User: The target is an SprT-like domain-containing protein from Pseudomonadota: MAPHSVKPNLRDFQRAKFYRFEEAVIQRHPLNQLLSLDQCRVLAHKYNATVLVKDGRGRRHAGASYEDNLITLPRWSRQTTIVLHEVAHTLVDSQYYPHHGAEFAGALIGLLSRESIGTVESNTGAMLAARLKIDLGWICSDAFSQRNKMLR

The starting design is a 66-residue minibinder: MSINVKDPASAKRAAEEIYREAKRQGFDLETFKIQAALQFMENGATPEEMKIAHRAIEEVDREARR

Co-folded model of the target and the binder:
Amino acid sequence: MAPHSVKPNLRDFQRAKFYRFEEAVIQRHPLNQLLSLDQCRVLAHKYNATVLVKDGRGRRHAGASYEDNLITLPRWSRQTTIVLHEVAHTLVDSQYYPHHGAEFAGALIGLLSRESIGTVESNTGAMLAARLKIDLGWICSDAFSQRNKMLR
Amino acid sequence: MSINVKDPASAKRAAEEIYREAKRQGFDLETFKIQAALQFMENGATPEEMKIAHRAIEEVDREARR
Repeated sequence: MAPHSVKPNLRDFQRAKFYRFEEAVIQRHPLNQLLSLDQCRVLAHKYNATVLVKDGRGRRHAGASYEDNLITLPRWSRQTTIVLHEVAHTLVDSQYYPHHGAEFAGALIGLLSRESIGTVESNTGAMLAARLKIDLGWICSDAFSQRNKMLR
Repeated sequence: MSINVKDPASAKRAAEEIYREAKRQGFDLETFKIQAALQFMENGATPEEMKIAHRAIEEVDREARR
């Protein structure tokens, strides 16, 4: 008996293009700052009020788990744009969407804009973004309401 | 530029102006849509207003592809 639902294609089809955009444009933005772990928590909680943020001791790279609502940040990864990158992974369910797909790209671009980090303001940024699939709906605020479960 | 997204017609006019500027600068339609969404958001559109803005942007894109 087949499963009750058909999983979408989760191939990470634009991973290399996305990291190129991130390295050339996003990470070079003047507002990308080194942060303490506590500052990383404050920033992450601004966009996901319930996310767990761990120091990532012993890991080489930052990581995120949507299922565990968890971000791990080794010391070298504690930068504004990397924190937002991992937060975006906690907002876009990897069970249904490729890790660096159009939905993730939209979510991250939206988060960056909220932190005044423009990504398509330069010719270089616009050129590299044009090579990506970017979901416009995930740029918009509806993507952020899906996971923010704290009500005031 | 004054961006008013309180109703669909105003959002559509704003998106069209952003499209004309993007086209004049040589940006493709995908770049236009990203720029427009960011401009509406940066000008303080609420979540509900962003739904209106999103529909307006997609209408401009659709019309541009004809």

What is the site like?

Expert: It spans target helix residues I109, G110, S113, R114, N123, A126, L136, G137, I139 and C140, and loop residues T119, V120, E121, I134 and D142. Here, residues numbered above 100 are the target's and the rest are the binder's. All structures and effects on binding come from computation, not experiment. Each trial modifies the incumbent, the best design so far.

User: Tell me what L38K with H54S does to affinity for the target.

Expert: Lowers it, by prediction, so the start remains the incumbent. Binder helix 2 trades a hydrophobic side chain for a charge, and helix 3 loses a ring. Neither design has a reliable placement on the target, so contacts cannot explain the difference.

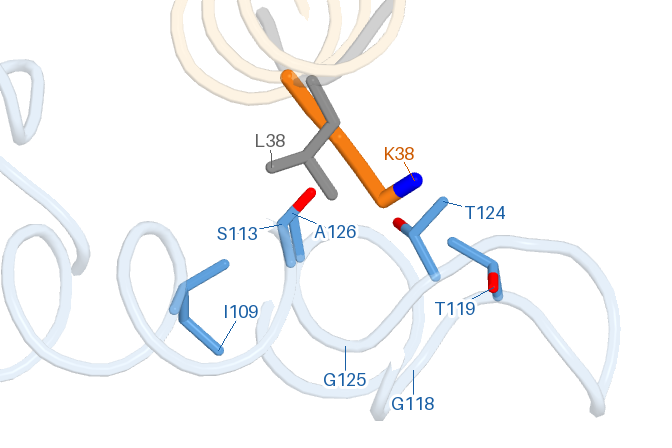
L38K, with the old side chain gray, the new one orange, and target residues including I109 and S113 blue. Only one of the repeated predictions is pictured each time, with dashes for its possible hydrogen bonds; the text goes by what most predictions agree on, which may be fewer bonds.

User: Would Q35M with M41L tighten or loosen the grip?

Expert: Tighten it, in the prediction, and this becomes the incumbent. The binder now settles into a defined position. On helix 2, L41 rests against target S113 and R114, while M35 grazes V120 and A126. Leucine's branched shape may suit that spot, but this trial cannot separate the substitutions.

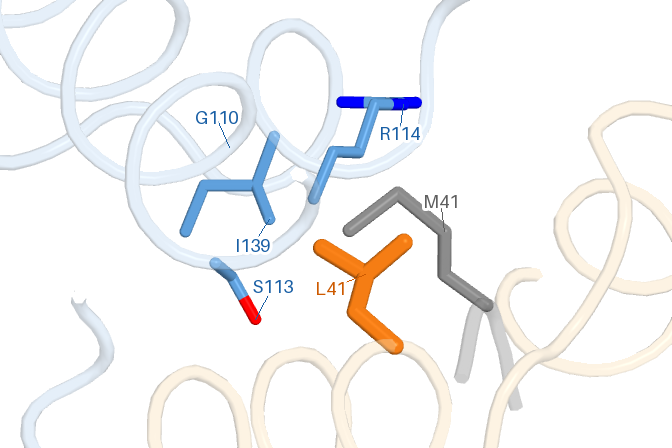
M41L beside target G110, S113, R114 and I139.

User: How does M50F with H54W compare with the incumbent in affinity?

Expert: It is predicted to fall far short. On helix 3, M50 lies against target C140, and H54 against L136 and C140. With both enlarged, the binder has no clear placement, perhaps because the bulky rings lack room.

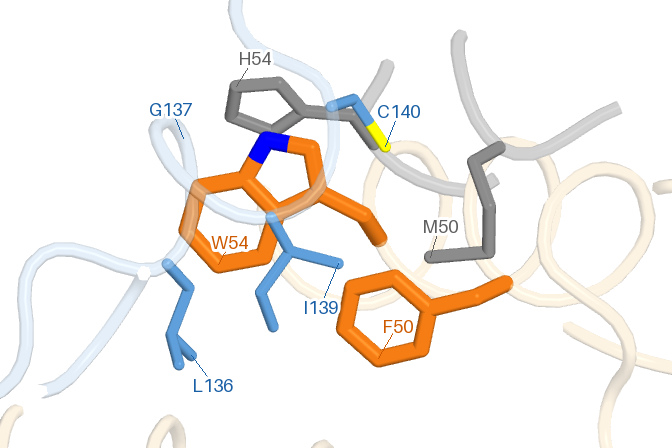
M50F and H54W beside target L136, G137, I139 and C140.

User: Say what L41S with E42R does to the interaction.

Expert: It greatly loosens the modelled interaction. L41 sits against target S113 and R114, and its neighbor E42 skims S113, G118 and E121. The variant docks uncertainly. Serine may be too small and polar to replace leucine, though arginine could also contribute.

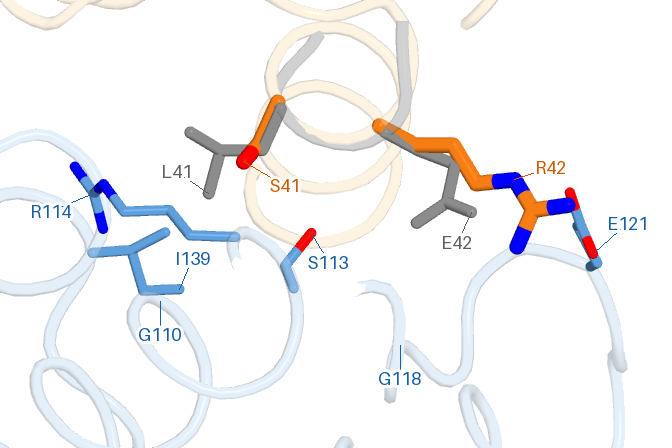
L41S and E42R overlaid on the earlier pose, near target S113, R114 and E121.

User: Does E42I with H54E make the binder less effective?

Expert: Yes, far less effective, as computed. E42 has only glancing contacts, while H54 covers target L136 and C140, and no dependable arrangement survives their replacement. A carboxylate would plausibly be costly against that nonpolar patch, but its effect is not isolated.

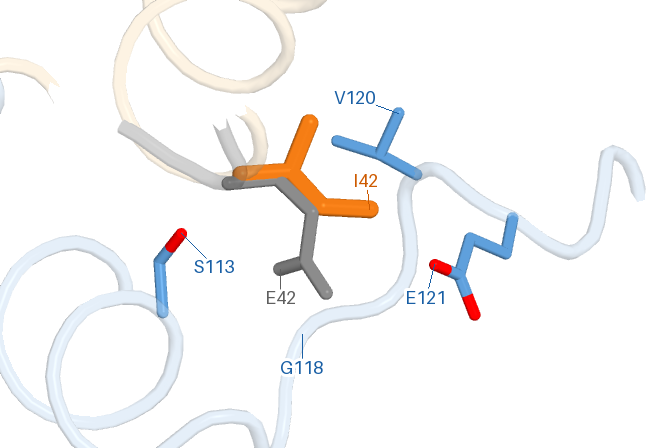
E42I overlaid on the earlier pose, near target S113, G118, V120 and E121.

User: Should the A37S variant bind worse than the incumbent?

Expert: Yes, it is expected to bind far worse. A37, on helix 2, only brushes target L136, I139 and C140, yet adding a hydroxyl leaves the docking unresolved. That group may give up water without finding a hydrogen-bond partner.

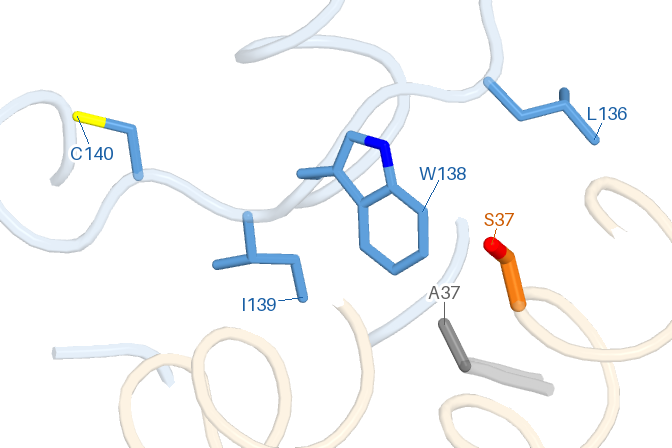
A37S beside target L136, W138, I139 and C140.

User: What does K33F with L41R do to affinity?

Expert: Lowers it sharply, by prediction. On helix 2, K33 leans on target L136, and L41 on S113 and R114. The variant finds no convincing fit. Arginine might repel R114, and phenylalanine might be too rigid to replace lysine's flexible chain.

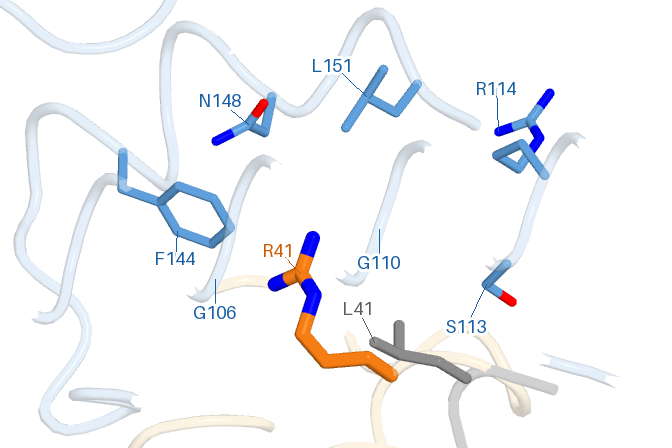
L41R among target residues including G110, S113 and R114.

User: Would F27S with A37I tighten or loosen the grip?

Expert: Loosen it greatly, in the prediction. F27, in a binder loop, has no consistent target contact here, while A37 lies near L136, I139 and C140. The variant's position is uncertain. Isoleucine may crowd the interface, or losing the ring may unsettle the binder itself.

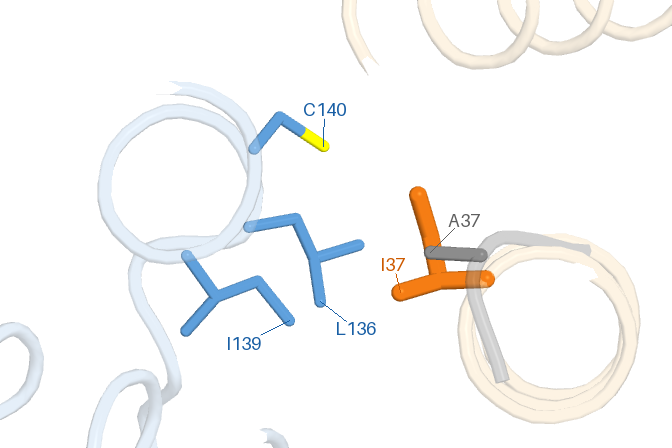
A37I beside target L136, I139 and C140.

User: How does I34F with M35V compare with the incumbent?

Expert: Its computed affinity falls far short. I34, on helix 2, nestles against target I134 and I139, and M35 lightly meets V120 and A126. No trustworthy complex emerges afterward. Phenylalanine may overfill the hydrophobic space, and valine is less favorable in a helix than methionine.

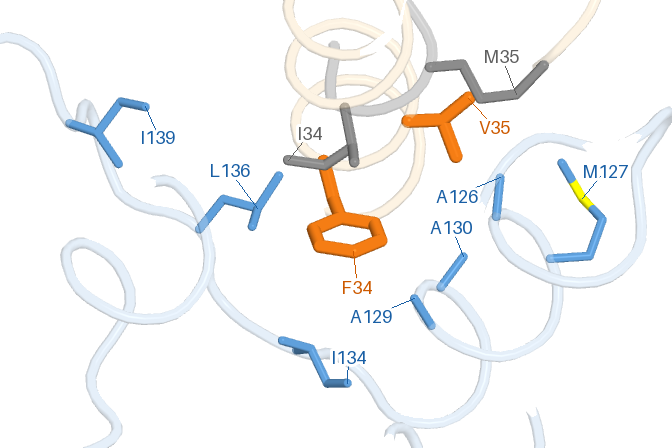
I34F and M35V near target residues including A126, I134 and I139.

User: Say what E42K does to the interaction.

Expert: It greatly tightens the modelled interaction and joins the incumbent. E42 skims target S113, G118 and E121, whereas K42 grazes only S113. Elsewhere, A37 now presses on I139, and helix 3's P47 on D142. Reversing the charge near E121 may relieve repulsion and let the binder seat better. E42R and E42I also remove the acid, but their accompanying substitutions could mask any benefit.

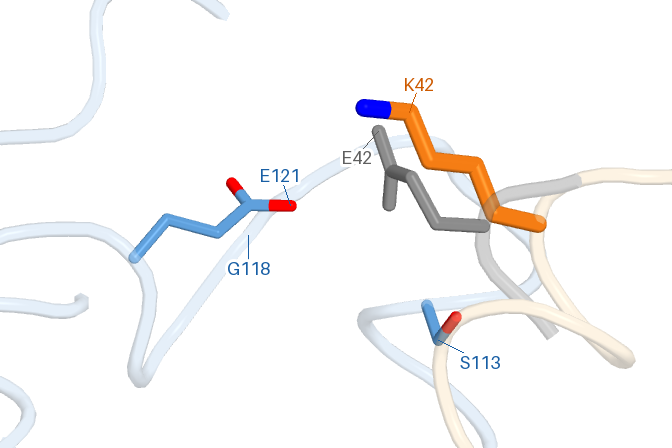
E42K beside target S113, G118 and E121.

User: Does M35Q with E58K make the binder less effective?

Expert: No, more effective, as computed, and both are carried forward. M35 just reaches target V120, whereas the restored glutamine rests on it and hydrogen-bonds to its backbone. On helix 3, E58 lies against L136, but K58 has no lasting target contact. The hydrogen bond is a plausible contributor, though neither substitution is tested alone.

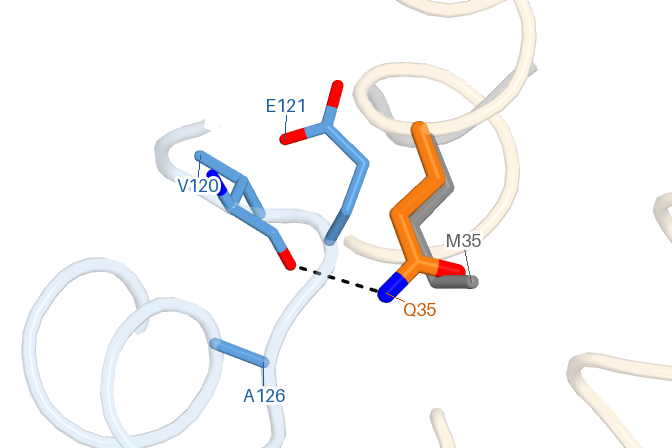
M35Q beside target V120, E121 and A126.

User: Should the H54R variant bind worse than this incumbent?

Expert: Yes, far worse, by prediction. Arginine keeps histidine's contacts with target L136 and C140 and adds G137. However, L38 loses its packing against S113, L41 leaves G110, and K42's backbone loses its hydrogen bond to S113. The longer side chain may shift the binder, gaining a local contact at helix 2's expense.

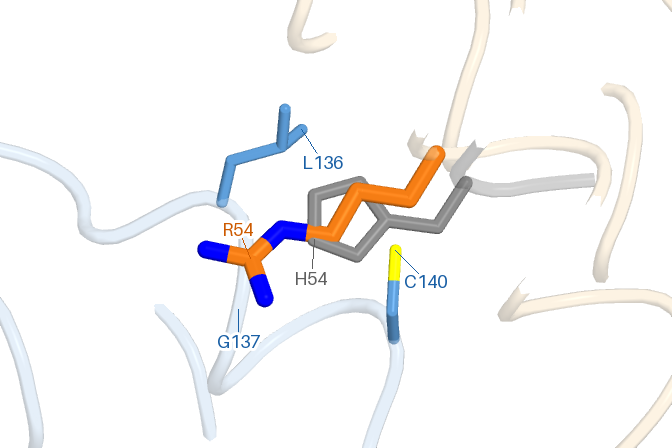
H54R beside target L136, G137 and C140.

User: Tell me what Q25R with I34N does to affinity.

Expert: Lowers predicted affinity steeply. Q25, on helix 1, only brushes target N123, while I34 fits against V120, I134 and I139. The variant cannot be placed reliably, plausibly because a polar amide suits that hydrophobic cluster poorly, although Q25R may share responsibility.

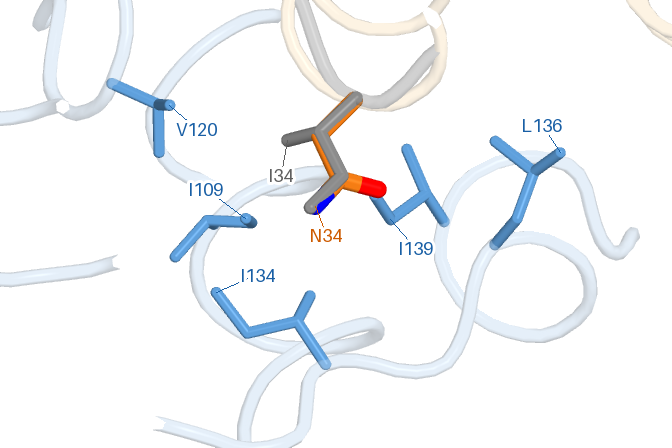
I34N overlaid on the earlier pose, near target V120, I134 and I139.

User: Would L38R with P47H tighten or loosen the grip?

Expert: Loosen it greatly, as modelled. L38 sits among target I109, S113, V120 and E121, with its backbone hydrogen-bonded to S113, and P47 rests on D142. The variant has no settled position. Burying arginine may be costly even near E121, and replacing proline could reshape helix 3.

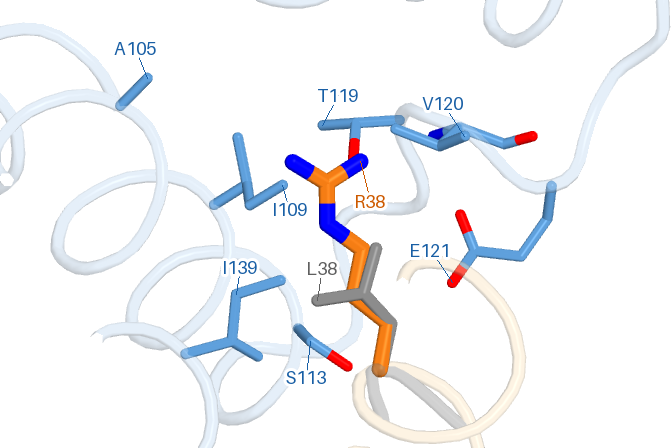
L38R overlaid on the earlier pose, near target I109, S113, V120 and E121.

User: How does L38K with M50V compare with the incumbent?

Expert: It falls far short in predicted affinity. L38's packing around target I109 and V120, and M50's against C140, give way to uncertain docking. Valine may lack methionine's reach. Every variant with a charge at 38 fares worse, suggesting a hydrophobic preference, though each carries another substitution.

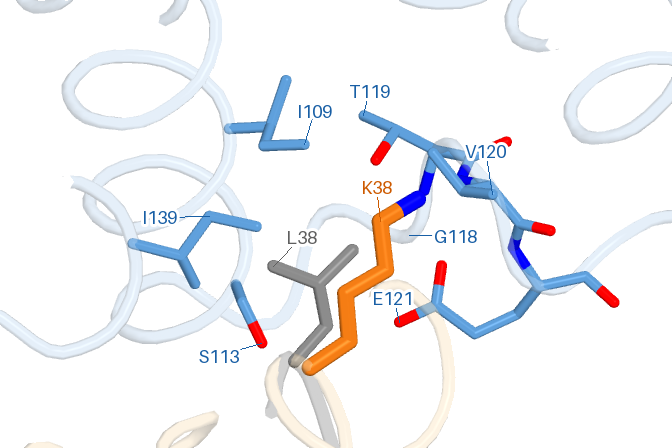
L38K overlaid on the earlier pose, near target I109, S113 and V120.

User: Say what Q39K with K42L does to the interaction.

Expert: It severely loosens the computed interaction. Q39, on helix 2, makes no persistent target contact, and K42 bonds to S113 through its backbone, which leucine could also do. The contacts therefore do not explain why the variant lacks a clear placement.

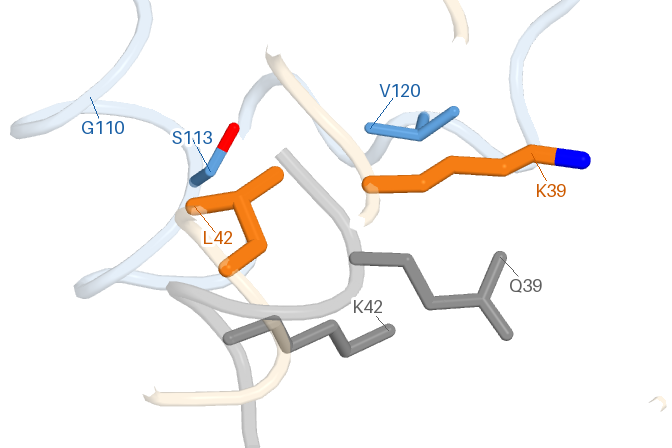
Q39K and K42L near target G110, S113 and V120.

User: Does F40A with H54R make the binder less effective?

Expert: Yes, far less effective, by prediction. Position 40, on helix 2, has no regular target contact either way. R54 keeps target C140 but loses L136. L38's packing on S113 also disappears, as do the bonds from the L38 and K42 backbones to that serine. H54R is damaging alone, so F40A's effect is unclear.

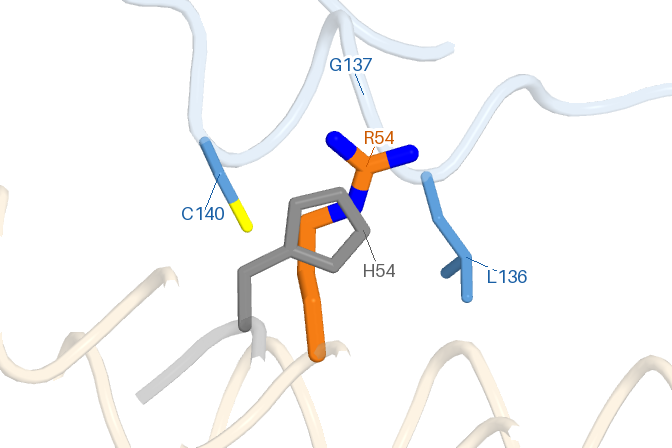
H54R near target L136, G137 and C140.

User: Should Q35V with P47R bind worse than the incumbent?

Expert: Yes, it is expected to bind far worse. Q35 hydrogen-bonds to target V120's backbone and P47 meets D142, while the variant's docking is unresolved. Valine's side chain cannot make that bond, and offering arginine to D142 does not rescue the pair.

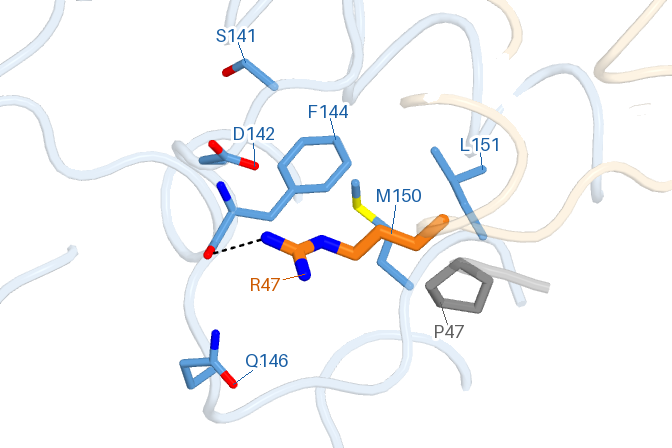
P47R near target residues including S141, D142 and F144.

User: What does A37S do to affinity in the current incumbent?

Expert: Lowers it sharply again, as computed. A37 now sits against target I139, and serine leaves no reliable complex. Together with the variant containing A37I, this suggests a spot for something both small and nonpolar.

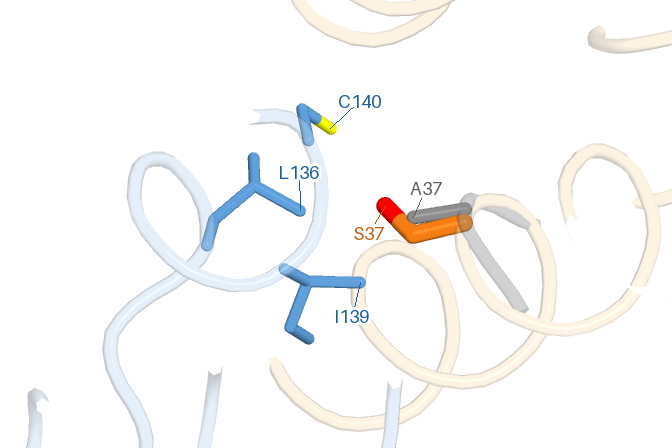
A37S overlaid on the earlier pose, beside target L136, I139 and C140.

User: Which design ranks best overall?

Expert: The one carrying M41L, E42K and E58K, with glutamine back at 35, which is predicted to bind far better than the start: MSINVKDPASAKRAAEEIYREAKRQGFDLETFKIQAALQFLKNGATPEEMKIAHRAIKEVDREARR

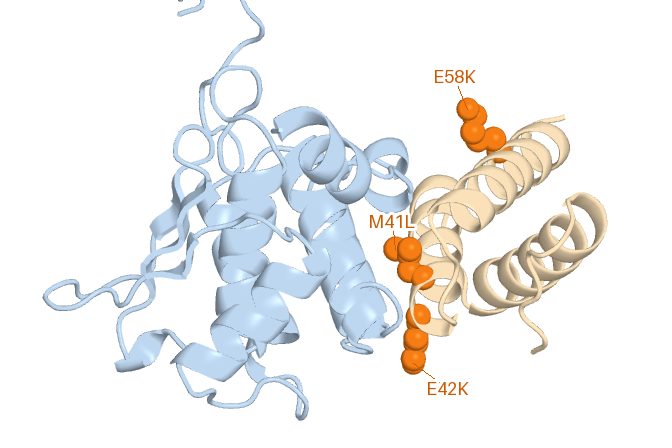
The final complex, with the target pale blue, the binder pale orange, and side chains that differ from the start as orange spheres.

User: What does this target want from a binder?

Expert: The predictions favor a mostly nonpolar face on helix 2: I34 against target V120, I134 and I139, a small A37 against I139, L38 against I109 and V120, and L41 along G110, S113 and R114. Hydrogen bonds accompany that packing, from Q35 to V120's backbone and from the L38 and K42 backbones to S113. Lysine is strongly favored over glutamate at 42. On helix 3, M50 and H54 cover C140, with H54 also meeting L136. F27, K33 and P47 add contacts with A126, L136 and D142, respectively.

The clearest things to avoid are serine at 37 and arginine at 54, each tested alone. Paired substitutions also argue, less firmly, against charges at 38 or 41, polar replacements at 34 or 41, and extra bulk at 34, 37, 50 or 54.